Student: How does a binder grip a helical surface where oily side chains lie among charged ones? The target is a DinB family protein from Paenibacillus: MTNGTAKMKEQLFEEFELGMRTAWRLIGRIRPEQWSYRPADNMRTLQELVHHIASLPEVDVMIAKEATEDEVRAAEKTYARLDCDAEALTAAMGRGFEGLKQHYGAMSDEEFLHRATTPYYVNHPTLQSRWLLETVTHLFHHRSQLFQYVKALGHDVTMMDLYVL

The starting minibinder is: SSISISDDDDDDEDEGFEAFVELRKALKEKAISNFDDDDSAEEYNSLLEELLELFLEFIDSGDDDFLEALEAFAESEAYQKFMS

Co-folded model of the target and the binder:
């Protein structure tokens, strides 16, 4: 059992990287005129969705570390300033992922399994292991949205684009 | 290879982890094969979360029944429907 948490972290990092690199490929398909696309009045624009995806690994670690709402909003602004620059956005996401791996990878088994932290938006303590798991599912949720946006815009994308690098 | 060294204890844990790895792989392979089924991504996400939660529960509790829980997952209605 002594290496069980290392195996879990490895599985979660591998899933995140798959989701991230496939999201990068989808983002790379976006034409300049498509960034303003909004599928419905109550949905994000494609640009807003891509900004949210790109900031996800950095912001989710910040939230797991009990960052304030103001700190989170400030970090989100740095991604918003990248506008429609797909290369800069995906590079920034990659740096966020390296930070995510460093944060959880350096964490002891005891801290990973048993330390809880509380986000600014709800009074509900969440274990560090749960934060990492939910970061992966959070990315996959928004990648599924991104896939639908890109497909709706007429790009020829399939399940291969989500699971095969 | 040596027949006697640490075989009993390691086999149970390795068997559970190997089953987990195979189930995770099977989910991805099935999602790929569903080429035109846009709903497959959402169902993959749901099943992957369940599978990861089983693994997390196992490493947290040290419960002996990880392989049994994985077998129950593989026989679940949701998994069977996705794999059909």

Tutor: It has to cover the oily patches without stranding polar groups. All structures and outcomes here are computed rather than measured. Each mutant is compared with the parent, the best design so far.

Student: What does Y44F do, in the binder's second helix?

Tutor: It is predicted to impair binding. Both rings lie against target F140 and Y163, but phenylalanine lacks the hydroxyl that hydrogen-bonds to target E15, which probably explains the loss.

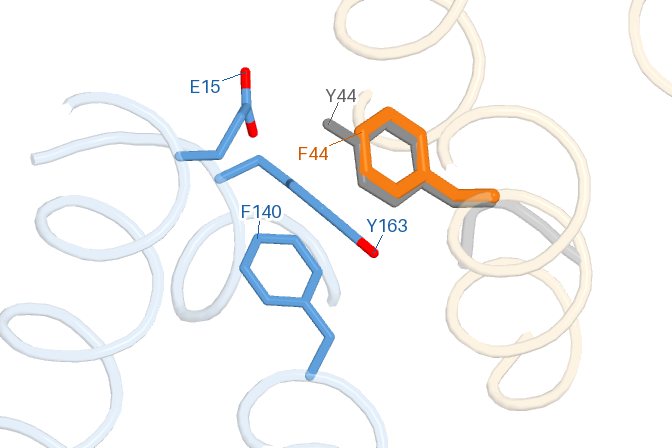
Y44F near target E15, F140 and Y163, with the old side chain gray, the new one orange and target residues blue. These views use one predicted model apiece and draw its polar contacts as dashes; the text follows the consensus of the predictions, so the two can differ.

Student: And Y44F together with E42D, in the same helix?

Tutor: Predicted affinity decreases. The bond to target E15 is again missing, and the shorter aspartate gives up a hydrogen bond to target S144. Y44F alone could account for the outcome.

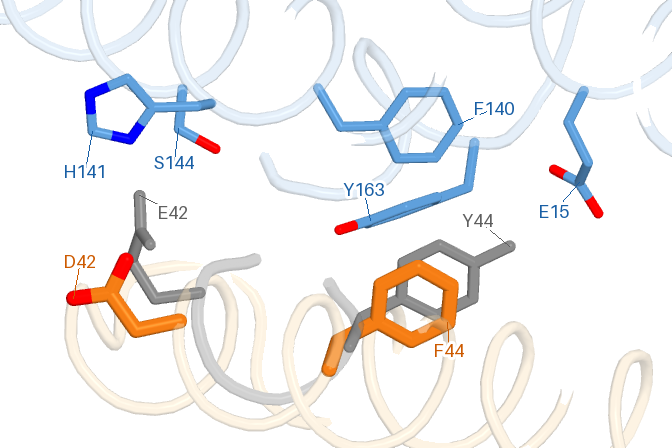
E42D and Y44F with target E15, F140, S144 and Y163.

Student: What about F35E, in the loop between those first two helices?

Tutor: That is predicted to boost binding, and it becomes the parent. The phenylalanine rested on target T158, whereas glutamate only grazes T158 and M159. Binder E49 gains a salt bridge to target R130, but the local contacts offer no clear explanation.

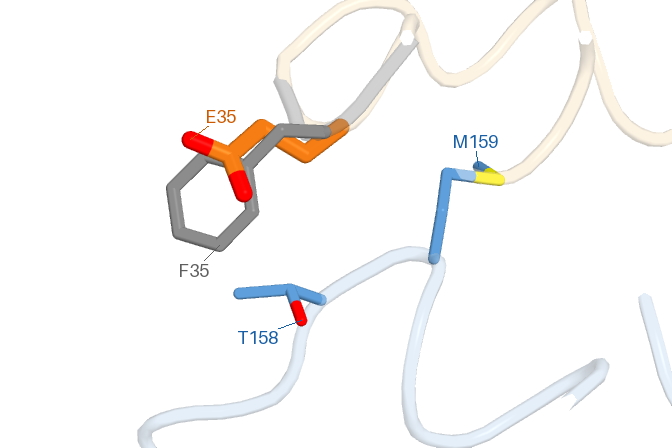
F35E beside target T158 and M159.

Student: F17L, in the first helix?

Tutor: A predicted loss. The ring spans target K7 and Q11, while leucine keeps only K7. A broad, flat side chain seems better at covering their carbon stems.

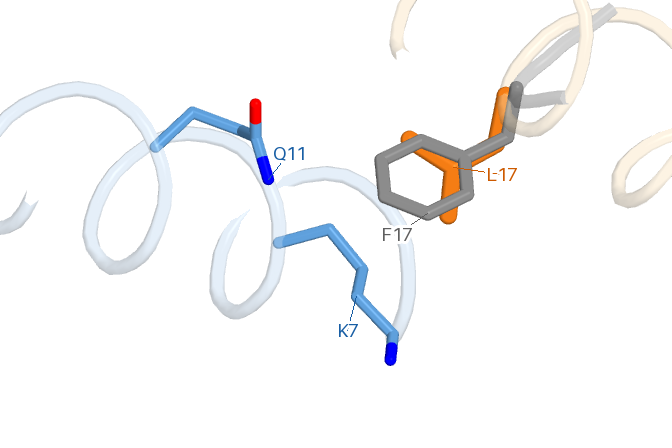
F17L with target K7 and Q11.

Student: What happens with E42D alone?

Tutor: Predicted affinity is essentially unchanged. In this parent the glutamate only brushes target S144, as does the aspartate, so shortening it sacrifices little.

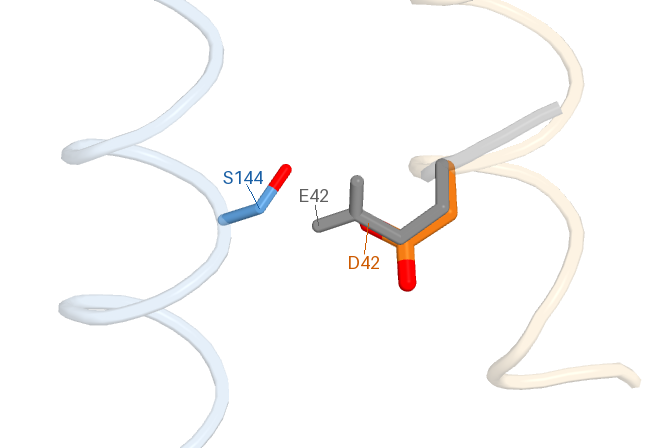
E42D next to target S144.

Student: How about A31G in the first helix, with D37A in the loop?

Tutor: The pair is expected to reduce affinity sharply. Glycine loses alanine's contact with target Y163 and may loosen the helix, and binder K28 lets go of target E15 and L18. Position 37 hardly meets target M159 either way. I suspect the glycine, but neither substitution appears alone.

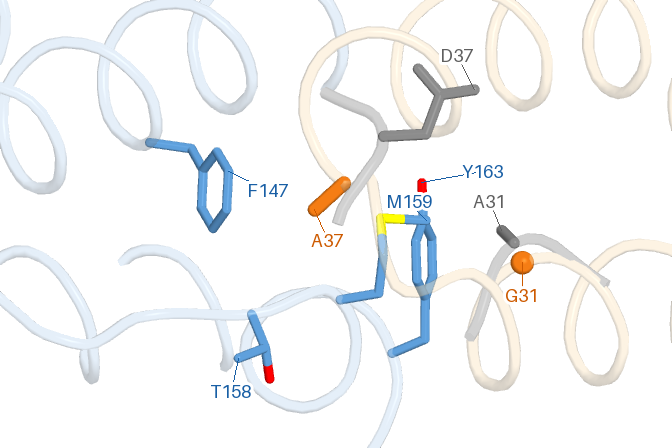
A31G and D37A near target M159 and Y163.

Student: And A31I with its neighbor I32Y?

Tutor: A large predicted loss, with no reliable bound arrangement. In the parent, A31 sits against target Y163, and I32 against target M160, Y163 and V164. Extra bulk may overcrowd this patch, though either substitution could be responsible.

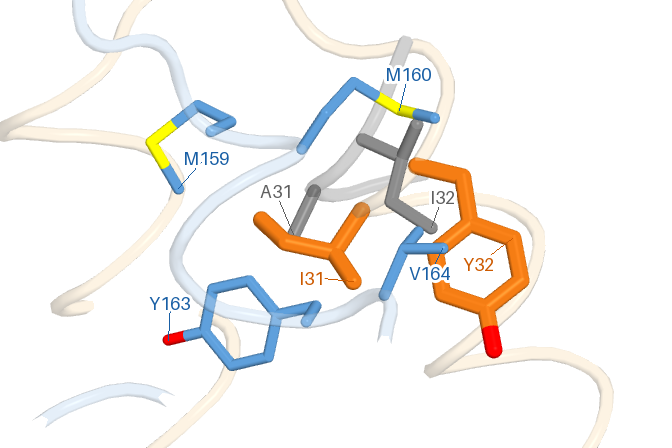
A31I and I32Y with target M160, Y163 and V164.

Student: What does E53A do, in the second helix?

Tutor: It leaves predicted binding about level. The salt bridge to target R130 disappears, and alanine scarcely reaches the target. Perhaps that ion pair is worth little more than the water it displaces.

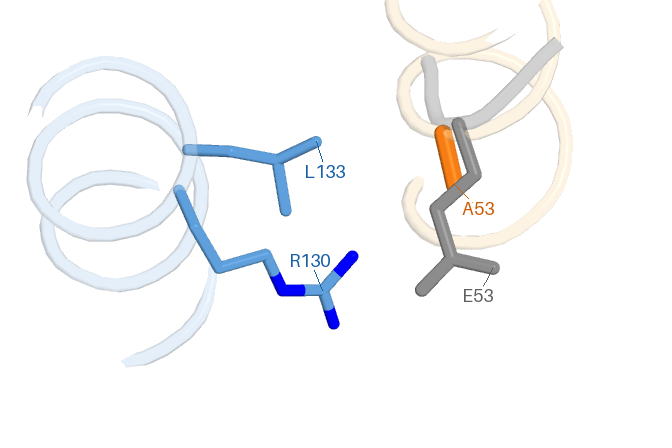
E53A near target R130 and L133.

Student: A41V, near the start of that helix?

Tutor: Predicted affinity increases, and this mutant is the new parent. Alanine touched only target M159, while valine also reaches S144, F147 and L162. Its branches apparently fill spare room in a mostly hydrophobic pocket.

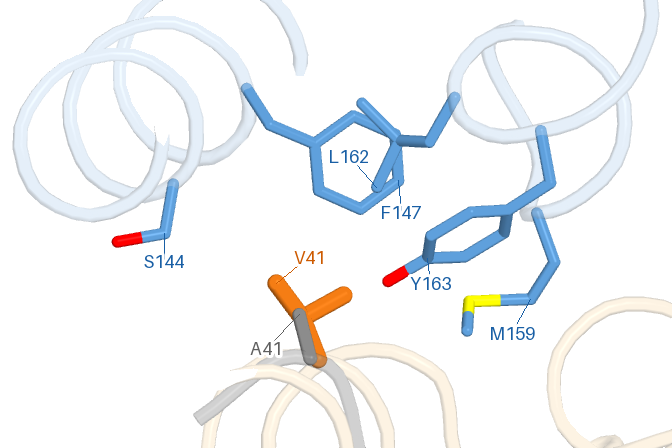
A41V among target S144, F147, M159 and L162.

Student: And N45K, one turn along?

Tutor: It is predicted to diminish binding severely, and the complex can no longer be modelled with confidence. Asparagine nestles against target F140 and hydrogen-bonds to its backbone. A long, charged lysine probably cannot fit that close polar contact.

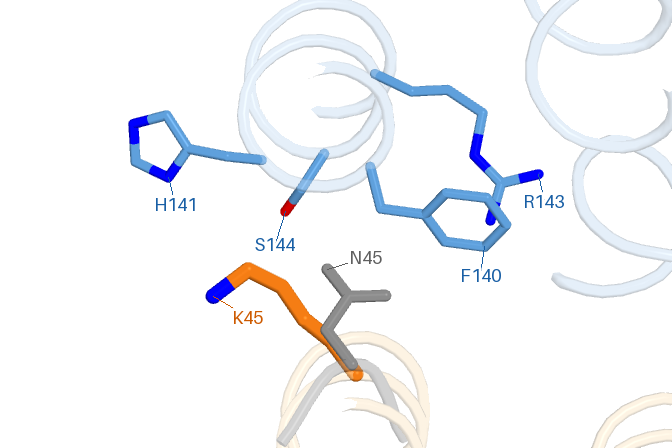
N45K near target F140, H141 and S144.

Student: What about F55K, farther down the helix?

Tutor: This is expected to reduce affinity. Phenylalanine covers target K7 and M8, but lysine retains only M8. It offers less hydrophobic surface, and its charge may be repelled by K7.

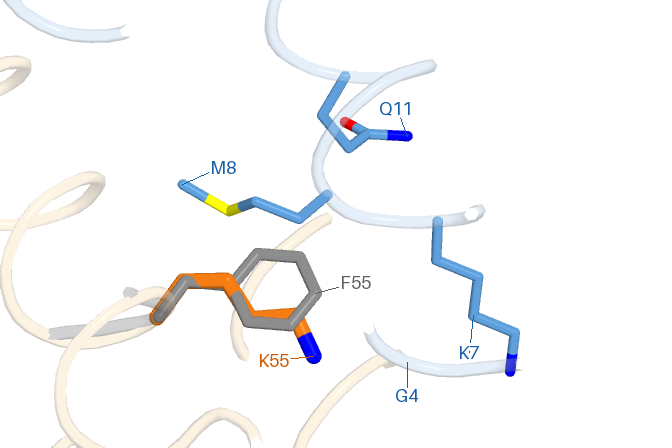
F55K with target K7 and M8.

Student: R24Y, back in the first helix?

Tutor: The result is a predicted loss. Arginine forms salt bridges with target E14 and E15 and a hydrogen bond with target Q11. Tyrosine engages only E15, and binder K28 loses its own bridge to that residue. The acidic patch seems to favor positive charge.

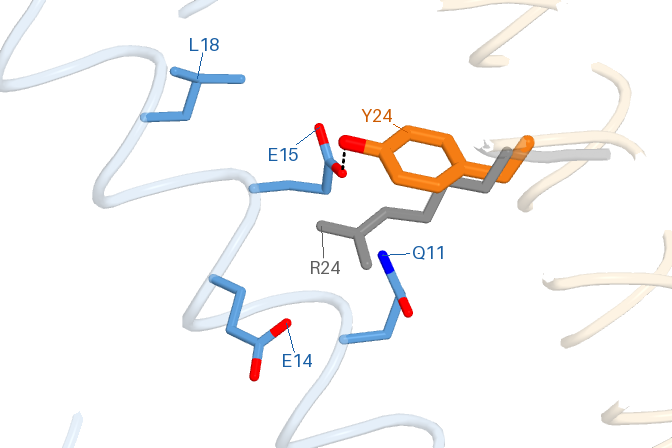
R24Y facing target Q11, E14 and E15.

Student: How do V41I and D60V fare, at opposite ends of the second helix?

Tutor: Together they are predicted to improve binding, and both pass into the parent. Isoleucine meets the same pocket residues as valine, perhaps more snugly. Position 60 sheds a charge but stays only marginally in touch with target L113. Binder D36 also gains contact with target F147 and a salt bridge to K151. The credit cannot be divided between the substitutions.

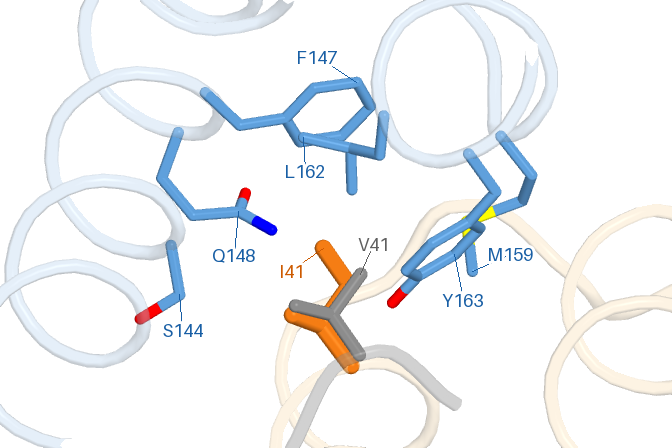
V41I among target S144, F147, M159 and L162.

Student: D14W in the first helix, with L56Y in the second?

Tutor: Predicted affinity decreases. Tryptophan forfeits the aspartate's salt bridge to target K7 and finds no stable partner. Tyrosine keeps leucine's contacts with target S129 and L133, adds M8 and R130, and hydrogen-bonds to S129. Meanwhile, binder R24 loses its bonds to target Q11 and E14. The new contacts evidently fail to compensate, though the cause could be either substitution.

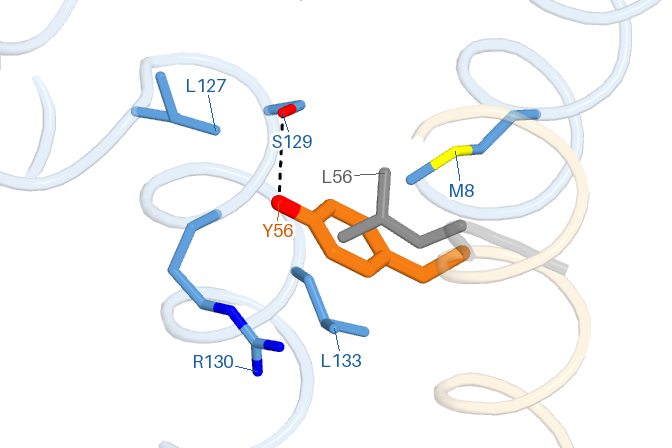
L56Y with target M8, S129, R130 and L133.

Student: What does I59V do, late in the second helix?

Tutor: There is no appreciable predicted change. Both side chains touch target G4 and L113, and valine trades target M8 for T5. This end of the site appears to accept either size.

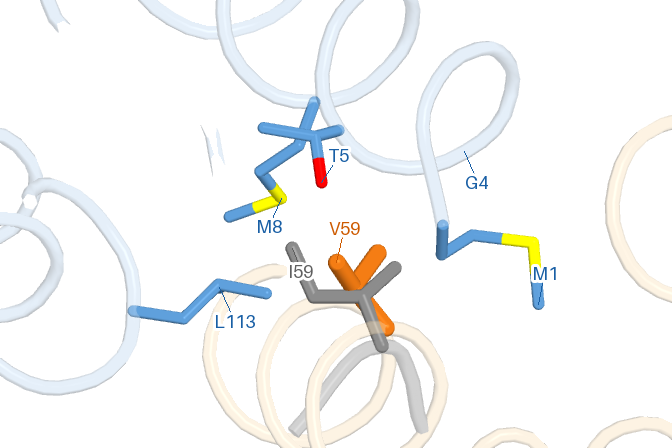
I59V near target G4, T5, M8 and L113.

Student: And L48Y, in the middle of that helix?

Tutor: It is predicted to impair binding greatly. Tyrosine meets target E15 and F140 just as leucine does, but binder D36 loses its hold on target F147 and K151. The larger ring may shift the binder, although its own contacts do not explain so large an effect.

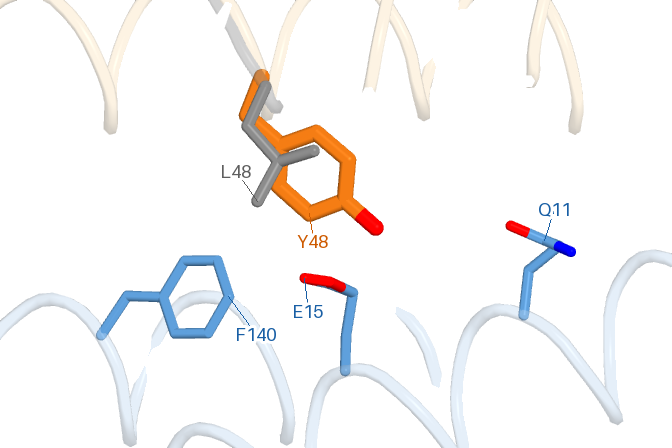
L48Y beside target E15 and F140.

Student: E13R, in the first helix?

Tutor: Predicted affinity holds roughly steady, so the parent stays. Neither side chain makes a lasting contact with the target, which probably explains why reversing the charge matters little.

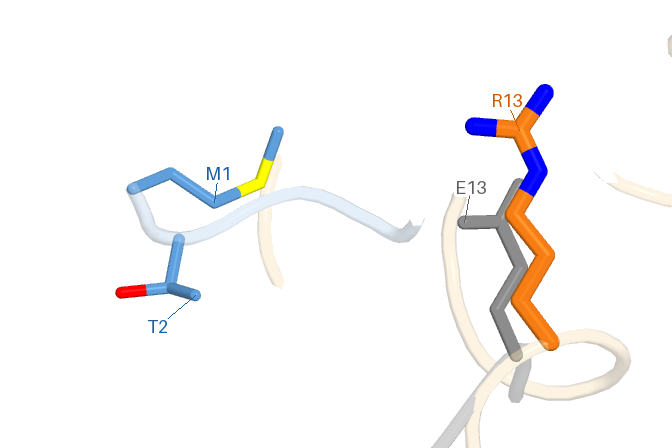
E13R with target M1 and T2.

Student: Which design comes out best overall?

Tutor: The one carrying F35E, A41I (by way of valine) and D60V. It has a confidently modelled interface and a large predicted gain over the start: SSISISDDDDDDEDEGFEAFVELRKALKEKAISNEDDDDSIEEYNSLLEELLELFLEFIVSGDDDFLEALEAFAESEAYQKFMS

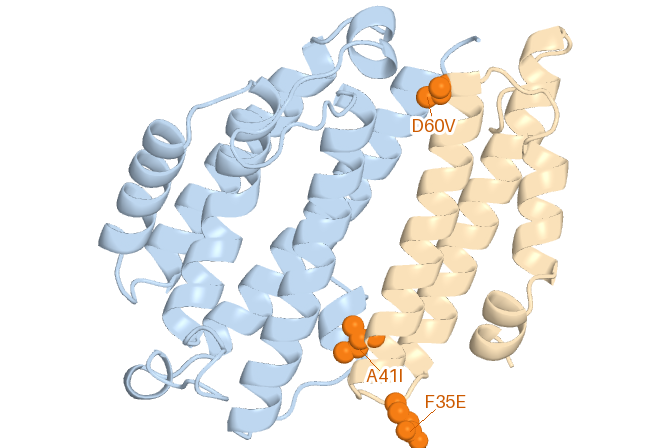
The final complex, with the target pale blue, the binder pale orange and side chains that differ from the start as orange spheres.

Student: So what does this target want from a binder?

Tutor: The predictions favor a branched hydrophobic residue at binder position 41, in the pocket lined by target F147, M159 and L162. Along the same helix they favor tyrosine at 44, asparagine at 45 and leucine at 48, all around target F140. Phenylalanines at binder 17 and 55 suit the surface around target K7, while arginine at 24 complements target E14 and E15. Binder A31 and I32 are best kept together against target Y163.

Binder positions 13, 42, 53 and 59 tolerate the substitutions tried, and loop position 35 does better with glutamate than phenylalanine. The predictions argue most strongly against lysine at 45, tyrosine at 48, enlarging 31 and 32 together, and pairing A31G with D37A. Added bulk looks useful only where the target leaves room for it.